A protein surface that mixes helices, strands and loops poses a problem in both shape and chemistry. Its nonpolar side chains are best covered closely, while any polar group buried alongside them needs a partner to replace the water it loses. The target here, a DUF4376 domain-containing protein from Rhodobacterales, presents such a surface to a nanobody. All structures and outcomes below come from computation, and none has been measured.

Target sequence: MSQIDLSALITATQKQESNRLSARDALAQLRWQHETAGLILADGQHIATTRESQSQIANAAMGVQAGLITDPMPWKTLQGWTEFSPVSLLDMATQVSAHVRACFAAERAISAQLEISEDPAALDLQAAFAQALAAGS

Starting nanobody: QVQLQESGGGLVQAGGSLRLSCAASGTIISGNMAGWYRQAPGKEREFVATIDTRGRTSYADSVKGRFTISRDNAKNTVYLQMNSLKPEDTAVYYCAVWEGGDNDPDYWGQGTQVTVSS

In silico complex, binder last:
């Protein structure tokens, strides 16, 4: 045993890095799926959380804070049309912001695990994400 | 291809209990909002219960306190525990999944009959 096979070592290192990149791509997709899957608010209302919906919610909250929205306004939910008061719009924006932050916090935590992992392909990303998301609520 | 298969329906006396299951394939329940709807003969399909990716739940007023939605992510399955059943709960119960965050469910199961006798 006088010689180490450097080509086999380089190949194993390249495979490990390929698996890490694939895991990070899958992790980002998983975060996006949870982020945009919709949300049940504390009052039981079901709202869309697509990126477009997130922007519309932020705009409504800004309008409330600027004094431009002073009356209940109609909102399309996953269960149909309803009205949100200015206070409820701010509450909705708060809950959606917390949900999005929790999704990104979960992605960051698991990404840190992937960075130092010797076997990135062995990590069960779906289970880890669901657990991290639940812990960050 | 996404498929949802309901089971656990049947005939039960008023005041009894049933547990419905919805096994999913081709999609991941933990990453999607899921729910139950029901349709009685001659009526429109109506909302019963939902669960989001955070585990938060919501119920129709008519079933609140009697029905419980839950899921088992390891089995990729959504459940509806139905207690204190009434004749008015008689319907075909459908599992539904929202993929992509739209207002309407993207996928539906075939339905399971629940019949509650007086």
């Amino acid at each position: 045993m006088s010689q180490i096979d450097l080509s086999a070592l380089i190949t194993a290192t390249q495979k490990q890095e390929s698996n890490r990149l694939s895991a990070r791509d899958a992790l980002a997709q998983l975060r996006w799926q949870h982020e945009t899957a919709g949300l049940i608010l504390a009052d039981g209302q079901h709202i869309a959380t697509t990126r477009e919906s997130q922007s519309q919610i932020a705009n409504a909250a800004m309008g409330v804070q600027a004094g431009l929205i002073t009356d209940p306004m109609p909102w399309k939910t996953l269960q149909g049309w309803t009205e949100f008061s200015p206070v409820s719009l701010l509450d909705m924006a708060t809950q959606v912001s917390a949900h999005v932050r929790a999704c990104f916090a979960a992605e960051r935590a698991i990404s840190a695990q992937l960075e130092i992992s010797e076997d990135p392909a062995a990590l069960d990303l779906q289970a880890a994400f669901a657990q991290a998301l639940a812990a960050g609520s | 291809q996404v498929q949802l298969q309901e089971s656990g329906g049947g005939l039960v006396q008023a005041g009894g209990s049933l547990r419905l299951s919805c096994a999913a394939s081709g999609t991941i329940i933990s990453g999607n909002m899921a729910g139950w709807y029901r349709q009685a003969p001659g009526k429109e399909r109506e909302f019963v219960a939902t669960i989001d990716t955070r585990g938060r739940t919501s119920y129709a007023d008519s079933v609140k306190g009697r029905f419980t939605i839950s899921r088992d992510n390891a089995k990729n399955t959504v459940y509806l525990q139905m207690n204190s059943l009434k004749p008015e709960d008689t319907a075909v119960y459908y599992c539904a999944v929202w993929e992509g965050g739209d207002n309407d469910p993207d996928y539906w199961g075939q339905g399971t009959q629940v019949t509650v006798s007086s």

Residues are numbered sequentially along each chain, without an antibody numbering scheme. Each design is made from, and compared with, the best one so far, called the working design.

The first design combines I29L and N32S in CDR1 with N103L in CDR3, and the set is predicted to be helpful. Nanobody residue 29 stays clear of the target, and residue 32 only grazes target Ala37, before and after. The larger change is at 103. Asparagine lies against target Lys76 and Leu78, whereas leucine also reaches Ile47, Ala48 and Thr77. Replacing a polar amide with hydrocarbon plausibly suits this largely nonpolar patch, although the mutations are not tested separately. All three enter the working design.

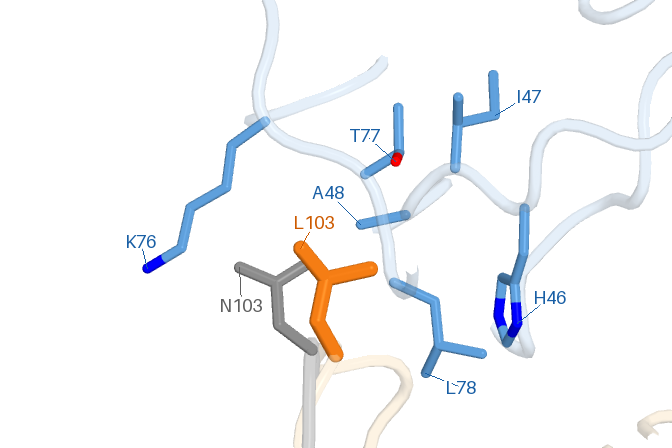
N103L is shown among target Ile47, Ala48, Lys76, Thr77 and Leu78, with the old side chain gray, the new one orange and target residues blue. The close-ups each come from a single predicted structure, whose polar contacts are dashed; the text follows the consensus of the predictions, so the two can differ.

The pair S30N and L103I is disfavored by the calculation. In CDR1, residue 30 trades a backbone hydrogen bond with target His34 for a bond to Gln126. Ile103 keeps target Lys76 and Leu78 but loses Ile47, Ala48 and Thr77. Isoleucine branches closer to the backbone than leucine, which may shorten its reach across the patch. Nanobody Arg54 also loses a hydrogen bond to target His99, so the cost cannot be assigned to one position. Neither mutation is kept.

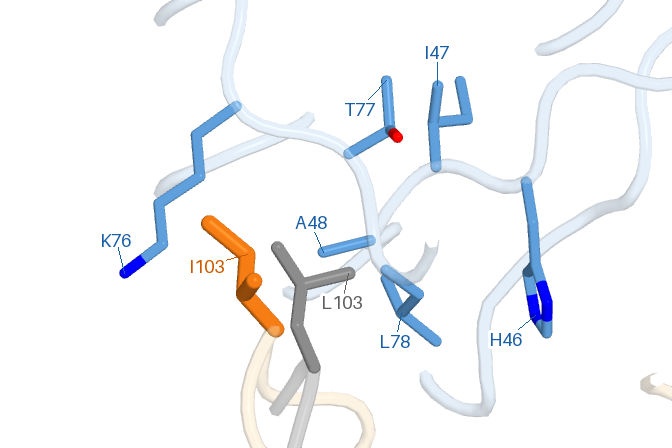
L103I is shown beside target Ile47, Ala48, Lys76, Thr77 and Leu78.

Next come T50S in CDR2 and G100L in CDR3, which together are predicted to be harmless, with no clear gain. Thr50 lightly brushes target Ile40, His46 and Leu78, and serine, lacking the methyl group, gives up Leu78. Leu100 is as loosely engaged with target Thr36 and Thr50 as glycine was, so its added bulk appears to find no pocket. The working design stands.

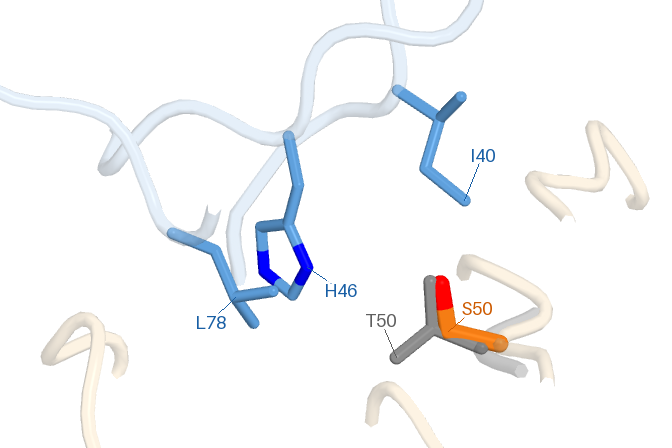
T50S is shown near target Ile40, His46 and Leu78.

With M33H, D52Y and T57Y, the design is strongly disfavored. Beforehand, Met33 in CDR1 rests against target Ala37, Gly38, Ile40 and His46. In CDR2, Asp52 hydrogen-bonds to the backbone of target Ile40, which Thr57 only skims. The variant cannot be placed reliably on the target, so its contacts are unknown. Crowding by the new rings and loss of the aspartate bond are both possible causes. The set is discarded.

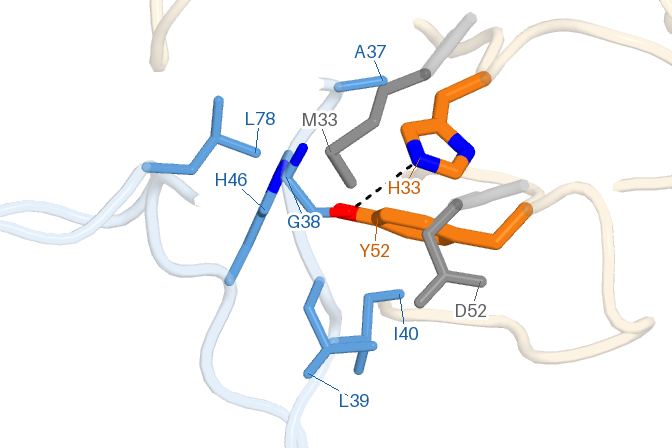
M33H and D52Y are shown with target Ala37, Gly38, Leu39, Ile40, His46 and Leu78.

D104E, in CDR3, is predicted to be neutral. Neither acid makes lasting contact with the target, and lengthening a side chain there while preserving its charge would be expected to matter little. A hydrogen bond appears between nanobody Ser30 and target Gln126 without a clear benefit, and Asp104 stays.

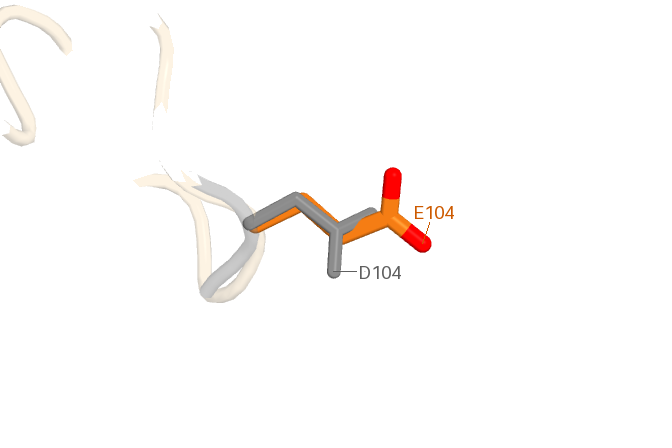
D104E is shown with no target residue close enough to be drawn.

The calculation strongly favors the following design, which carries I28K and M33P in CDR1. Lys28 lies against target Gln126, as isoleucine did. Pro33 retains target Ala37 but withdraws from Gly38, Ile40 and His46, and nanobody Thr50 now rests on His46 and hydrogen-bonds to it. Proline restricts the backbone and occupies less room than methionine, so it may steady the loop while letting Thr50 approach. That is an inference, since Lys28 arrives with it. The gain comes despite the loss of contacts from nanobody Ser30 to target His34 and from Leu103 to target Ile47. Both mutations are carried forward.

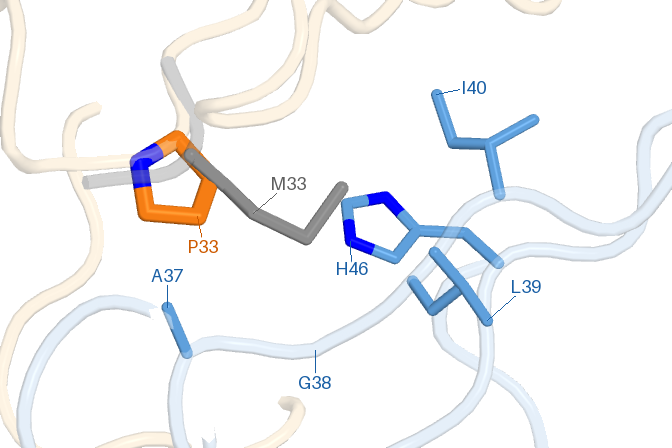
M33P is shown against target Ala37, Gly38, Leu39, Ile40 and His46.

W98F, a single mutation in CDR3, is predicted to be helpful. Both aromatic rings lean on target Leu78, but with phenylalanine present, nanobody Leu103 regains target Ile47. The smaller ring apparently preserves the nonpolar contact while allowing its neighbor to settle. A mutation can therefore matter even when its own partner is unchanged. Phe98 joins the working design.

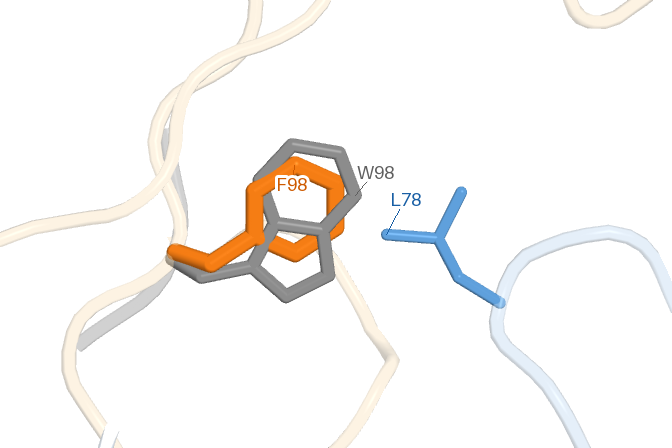
W98F is shown next to target Leu78.

Combining D52E and T53R in CDR2 with G101H in CDR3 is predicted to be very harmful. In the working design, Asp52 bonds to the backbone of target Ile40, Thr53 bonds to His34, and Gly101 sits loosely by target Thr36, Ala48 and Thr50. No dependable model of the variant complex emerges. Glutamate preserves the charge but moves the carboxylate outward, and arginine is far longer than threonine, so either could upset closely spaced hydrogen bonds. None of these mutations is retained.

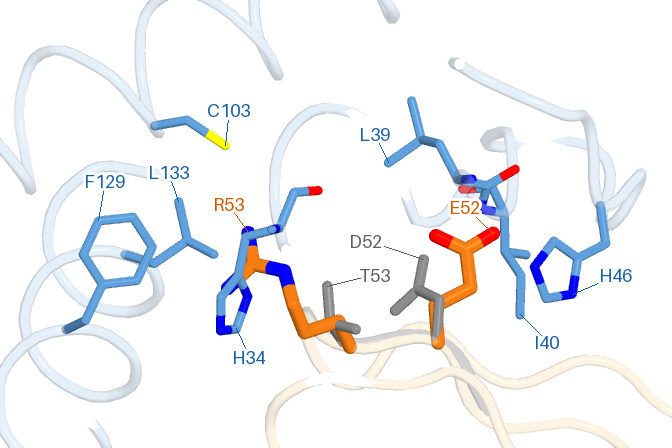
T53R and D52E are laid onto the working design's pose, near target His34, Leu39, Ile40, His46, Phe129 and Leu133.

The calculation strongly disfavors S32R with T53R. Ser32 had only fleeting contact with target Gln33, while Thr53 supplied the hydrogen bond to His34. Again the nanobody's position becomes uncertain. The recurrence of Arg53 suggests that a long, charged side chain fits poorly against this helix, but it is never tested alone, and Arg32 may contribute. The working design is unchanged.

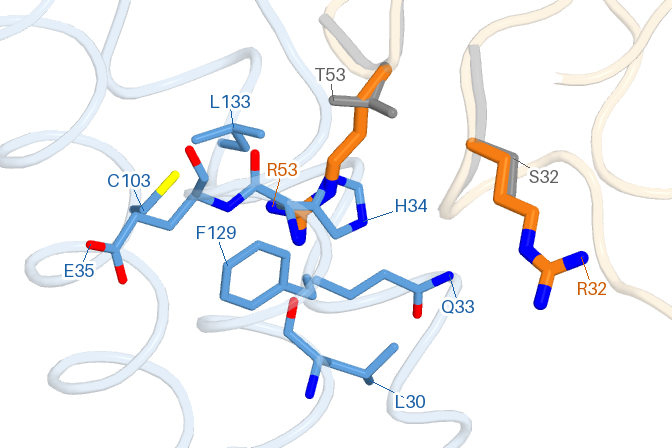
T53R and S32R are laid onto the working design's pose, near target Leu30, Gln33, His34, Glu35, Phe129 and Leu133.

S30P and D52S together are predicted to be very harmful. Ser30 is only lightly engaged with target His34 and Gln126, whereas Asp52 lies against Ile40 and bonds to its backbone. The variant yields no trustworthy arrangement to inspect. Serine may be too short to replace the carboxylate, and proline may distort CDR1. Larger and smaller replacements for Asp52 have now fared badly, though always alongside other mutations. This pair is dropped.

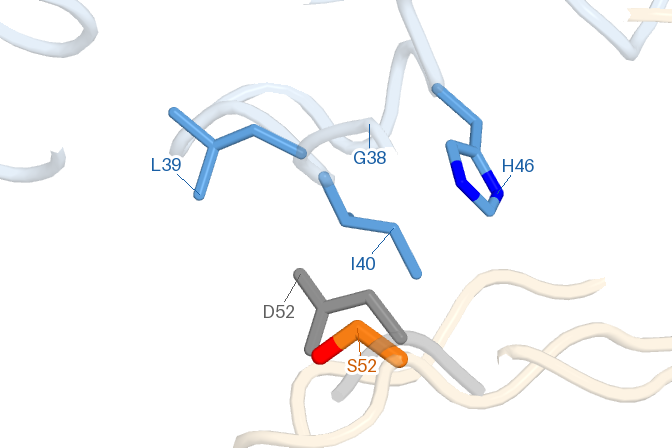
D52S is laid onto the working design's pose beside target Gly38, Leu39, Ile40 and His46.

A design with R54H, R56V and S58Q, all in CDR2, is strongly disfavored. Arg54 had bonded to target His99 and lain against Leu133. Arg56 had bonded to the backbone of target Ile40, and Ser58 to Gln79 and the backbone of Gly44. Where the variant sits cannot be predicted with confidence. Shortening both arginines and lengthening the serine probably disrupts this network, and the original residues remain.

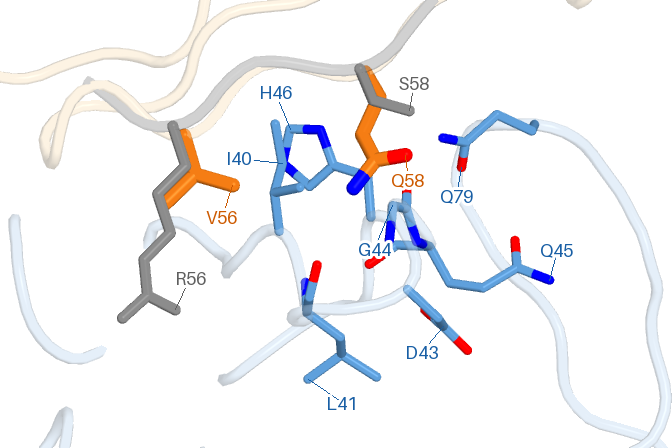
S58Q and R56V are laid onto the working design's pose, near target Ile40, Gly44, His46 and Gln79.

On its own, P33I is predicted to be harmful. In the working design, Pro33 touches target Ala37 and His46, and isoleucine exchanges Ala37 for Gly38. CDR2 shifts as well. Arg56 gains target Leu41, Ala42 and a bond to Gln95, but Thr53 loses its bond to His34, Arg54 leaves Leu133, and Ser58 fits less closely against Gly44. This supports the idea that the compact, rigid proline helps position the neighboring loop. Pro33 is kept.

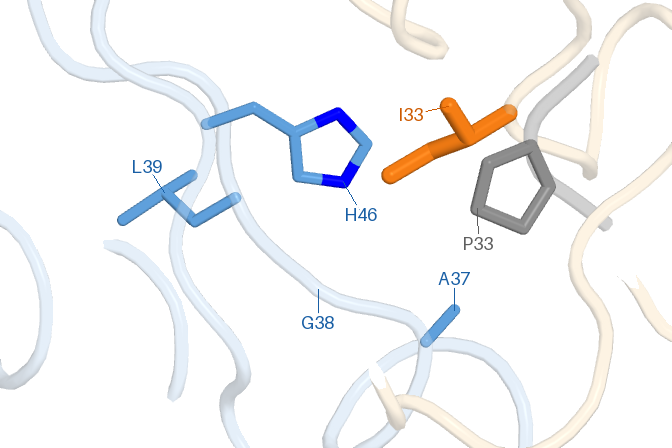
P33I is shown with target Ala37, Gly38, Leu39 and His46.

For I51V in CDR2, the calculation finds no appreciable difference. Both side chains make only glancing contact with target Ile40, so the missing methylene seems to contribute little to the interface. The working design keeps Ile51.

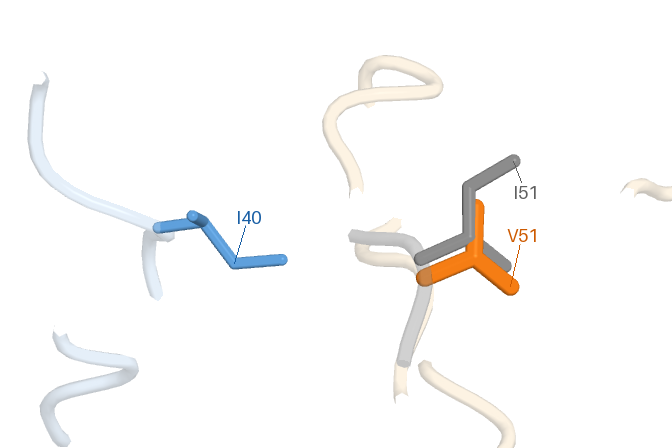
I51V is shown near target Ile40.

S30T and S32I in CDR1, joined by R54Y in CDR2, are disfavored by the calculation. Thr30 and Ile32 brush more of the target, including Ala127 and His34 respectively, but only lightly. Tyr54 preserves the bond to target His99 and the contact with Leu133, and adds Leu39 and Ser137. Nanobody Lys28 even gains a salt bridge to target Asp124. Against this, Pro33 loses target His46 and Ser58 loosens against Gly44. The contacts do not readily explain the result, and the mutations are set aside.

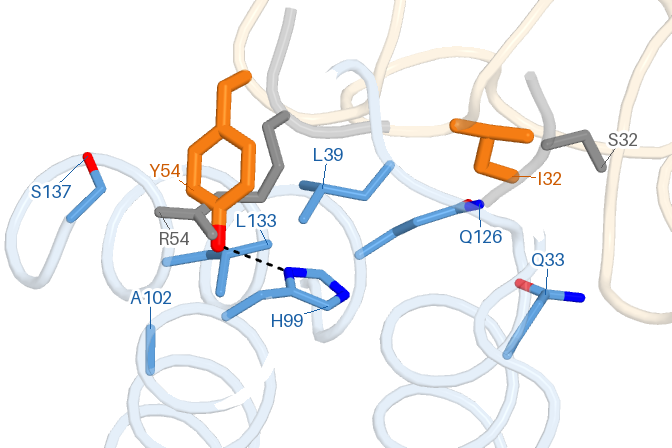
R54Y and S32I are shown among target Gln33, Leu39, His99, Gln126, Leu133 and Ser137.

The CDR2 pair R56L and S58A is predicted to be very harmful. Both new residues still touch target Ile40, but neither side chain can form hydrogen bonds, and the bonds to Gln79 and to the backbones of Ile40 and Gly44 disappear. Nanobody Arg54 also loses target His99, and Pro33 loses His46. Nonpolar contact alone appears to be a poor substitute for these polar links. The pair is not adopted.

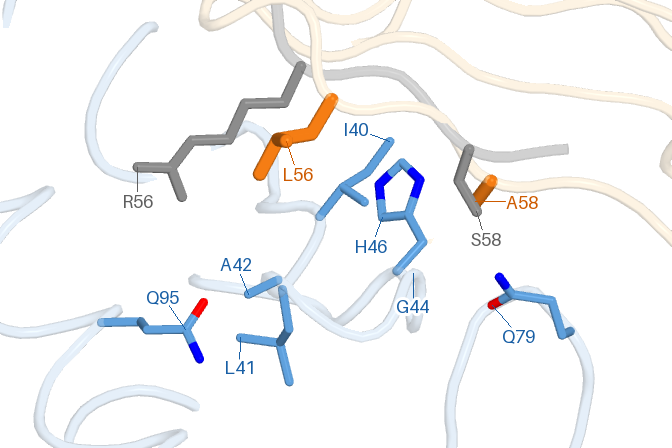
S58A and R56L are shown with target Ile40, Gly44, His46, Gln79 and Gln95.

The best design overall carries I28K, I29L, N32S, M33P, W98F and N103L. The calculation favors it strongly over the starting nanobody and models its interface with confidence.

Final nanobody: QVQLQESGGGLVQAGGSLRLSCAASGTKLSGSPAGWYRQAPGKEREFVATIDTRGRTSYADSVKGRFTISRDNAKNTVYLQMNSLKPEDTAVYYCAVFEGGDLDPDYWGQGTQVTVSS

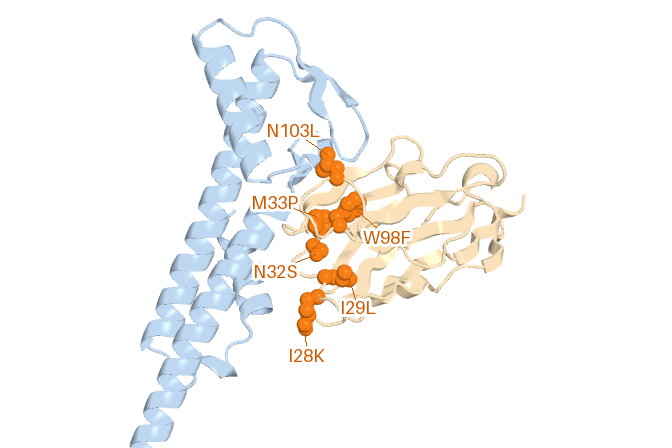
The final complex is shown with the target pale blue, the nanobody pale orange and side chains that differ from the start as orange spheres.

For this target, the predictions favor a polar CDR2 beside a well-fitted nonpolar CDR3. Nanobody Asp52 and Arg56 bond to the backbone of target Ile40, and Ser58 bonds to Gly44 and Gln79. Thr50, Thr53 and Arg54 pair with target His46, His34 and His99, respectively. The evidence for these residues comes from combined mutations, so it supports the network more firmly than any one member. Around target Leu78, the favored arrangement has framework Phe47, phenylalanine in place of tryptophan at 98, and a leucine at 103 that spans to target Ile47. In CDR1, a compact proline is preferred at 33, with Lys28 resting against target Gln126. Conservative changes at nanobody positions 51 and 104 offer little. The predictions argue against bulky replacements at 52 and 53, against stripping the hydrogen-bonding groups from 56 and 58, and against judging a mutation by its added contacts without checking what its neighbors lose.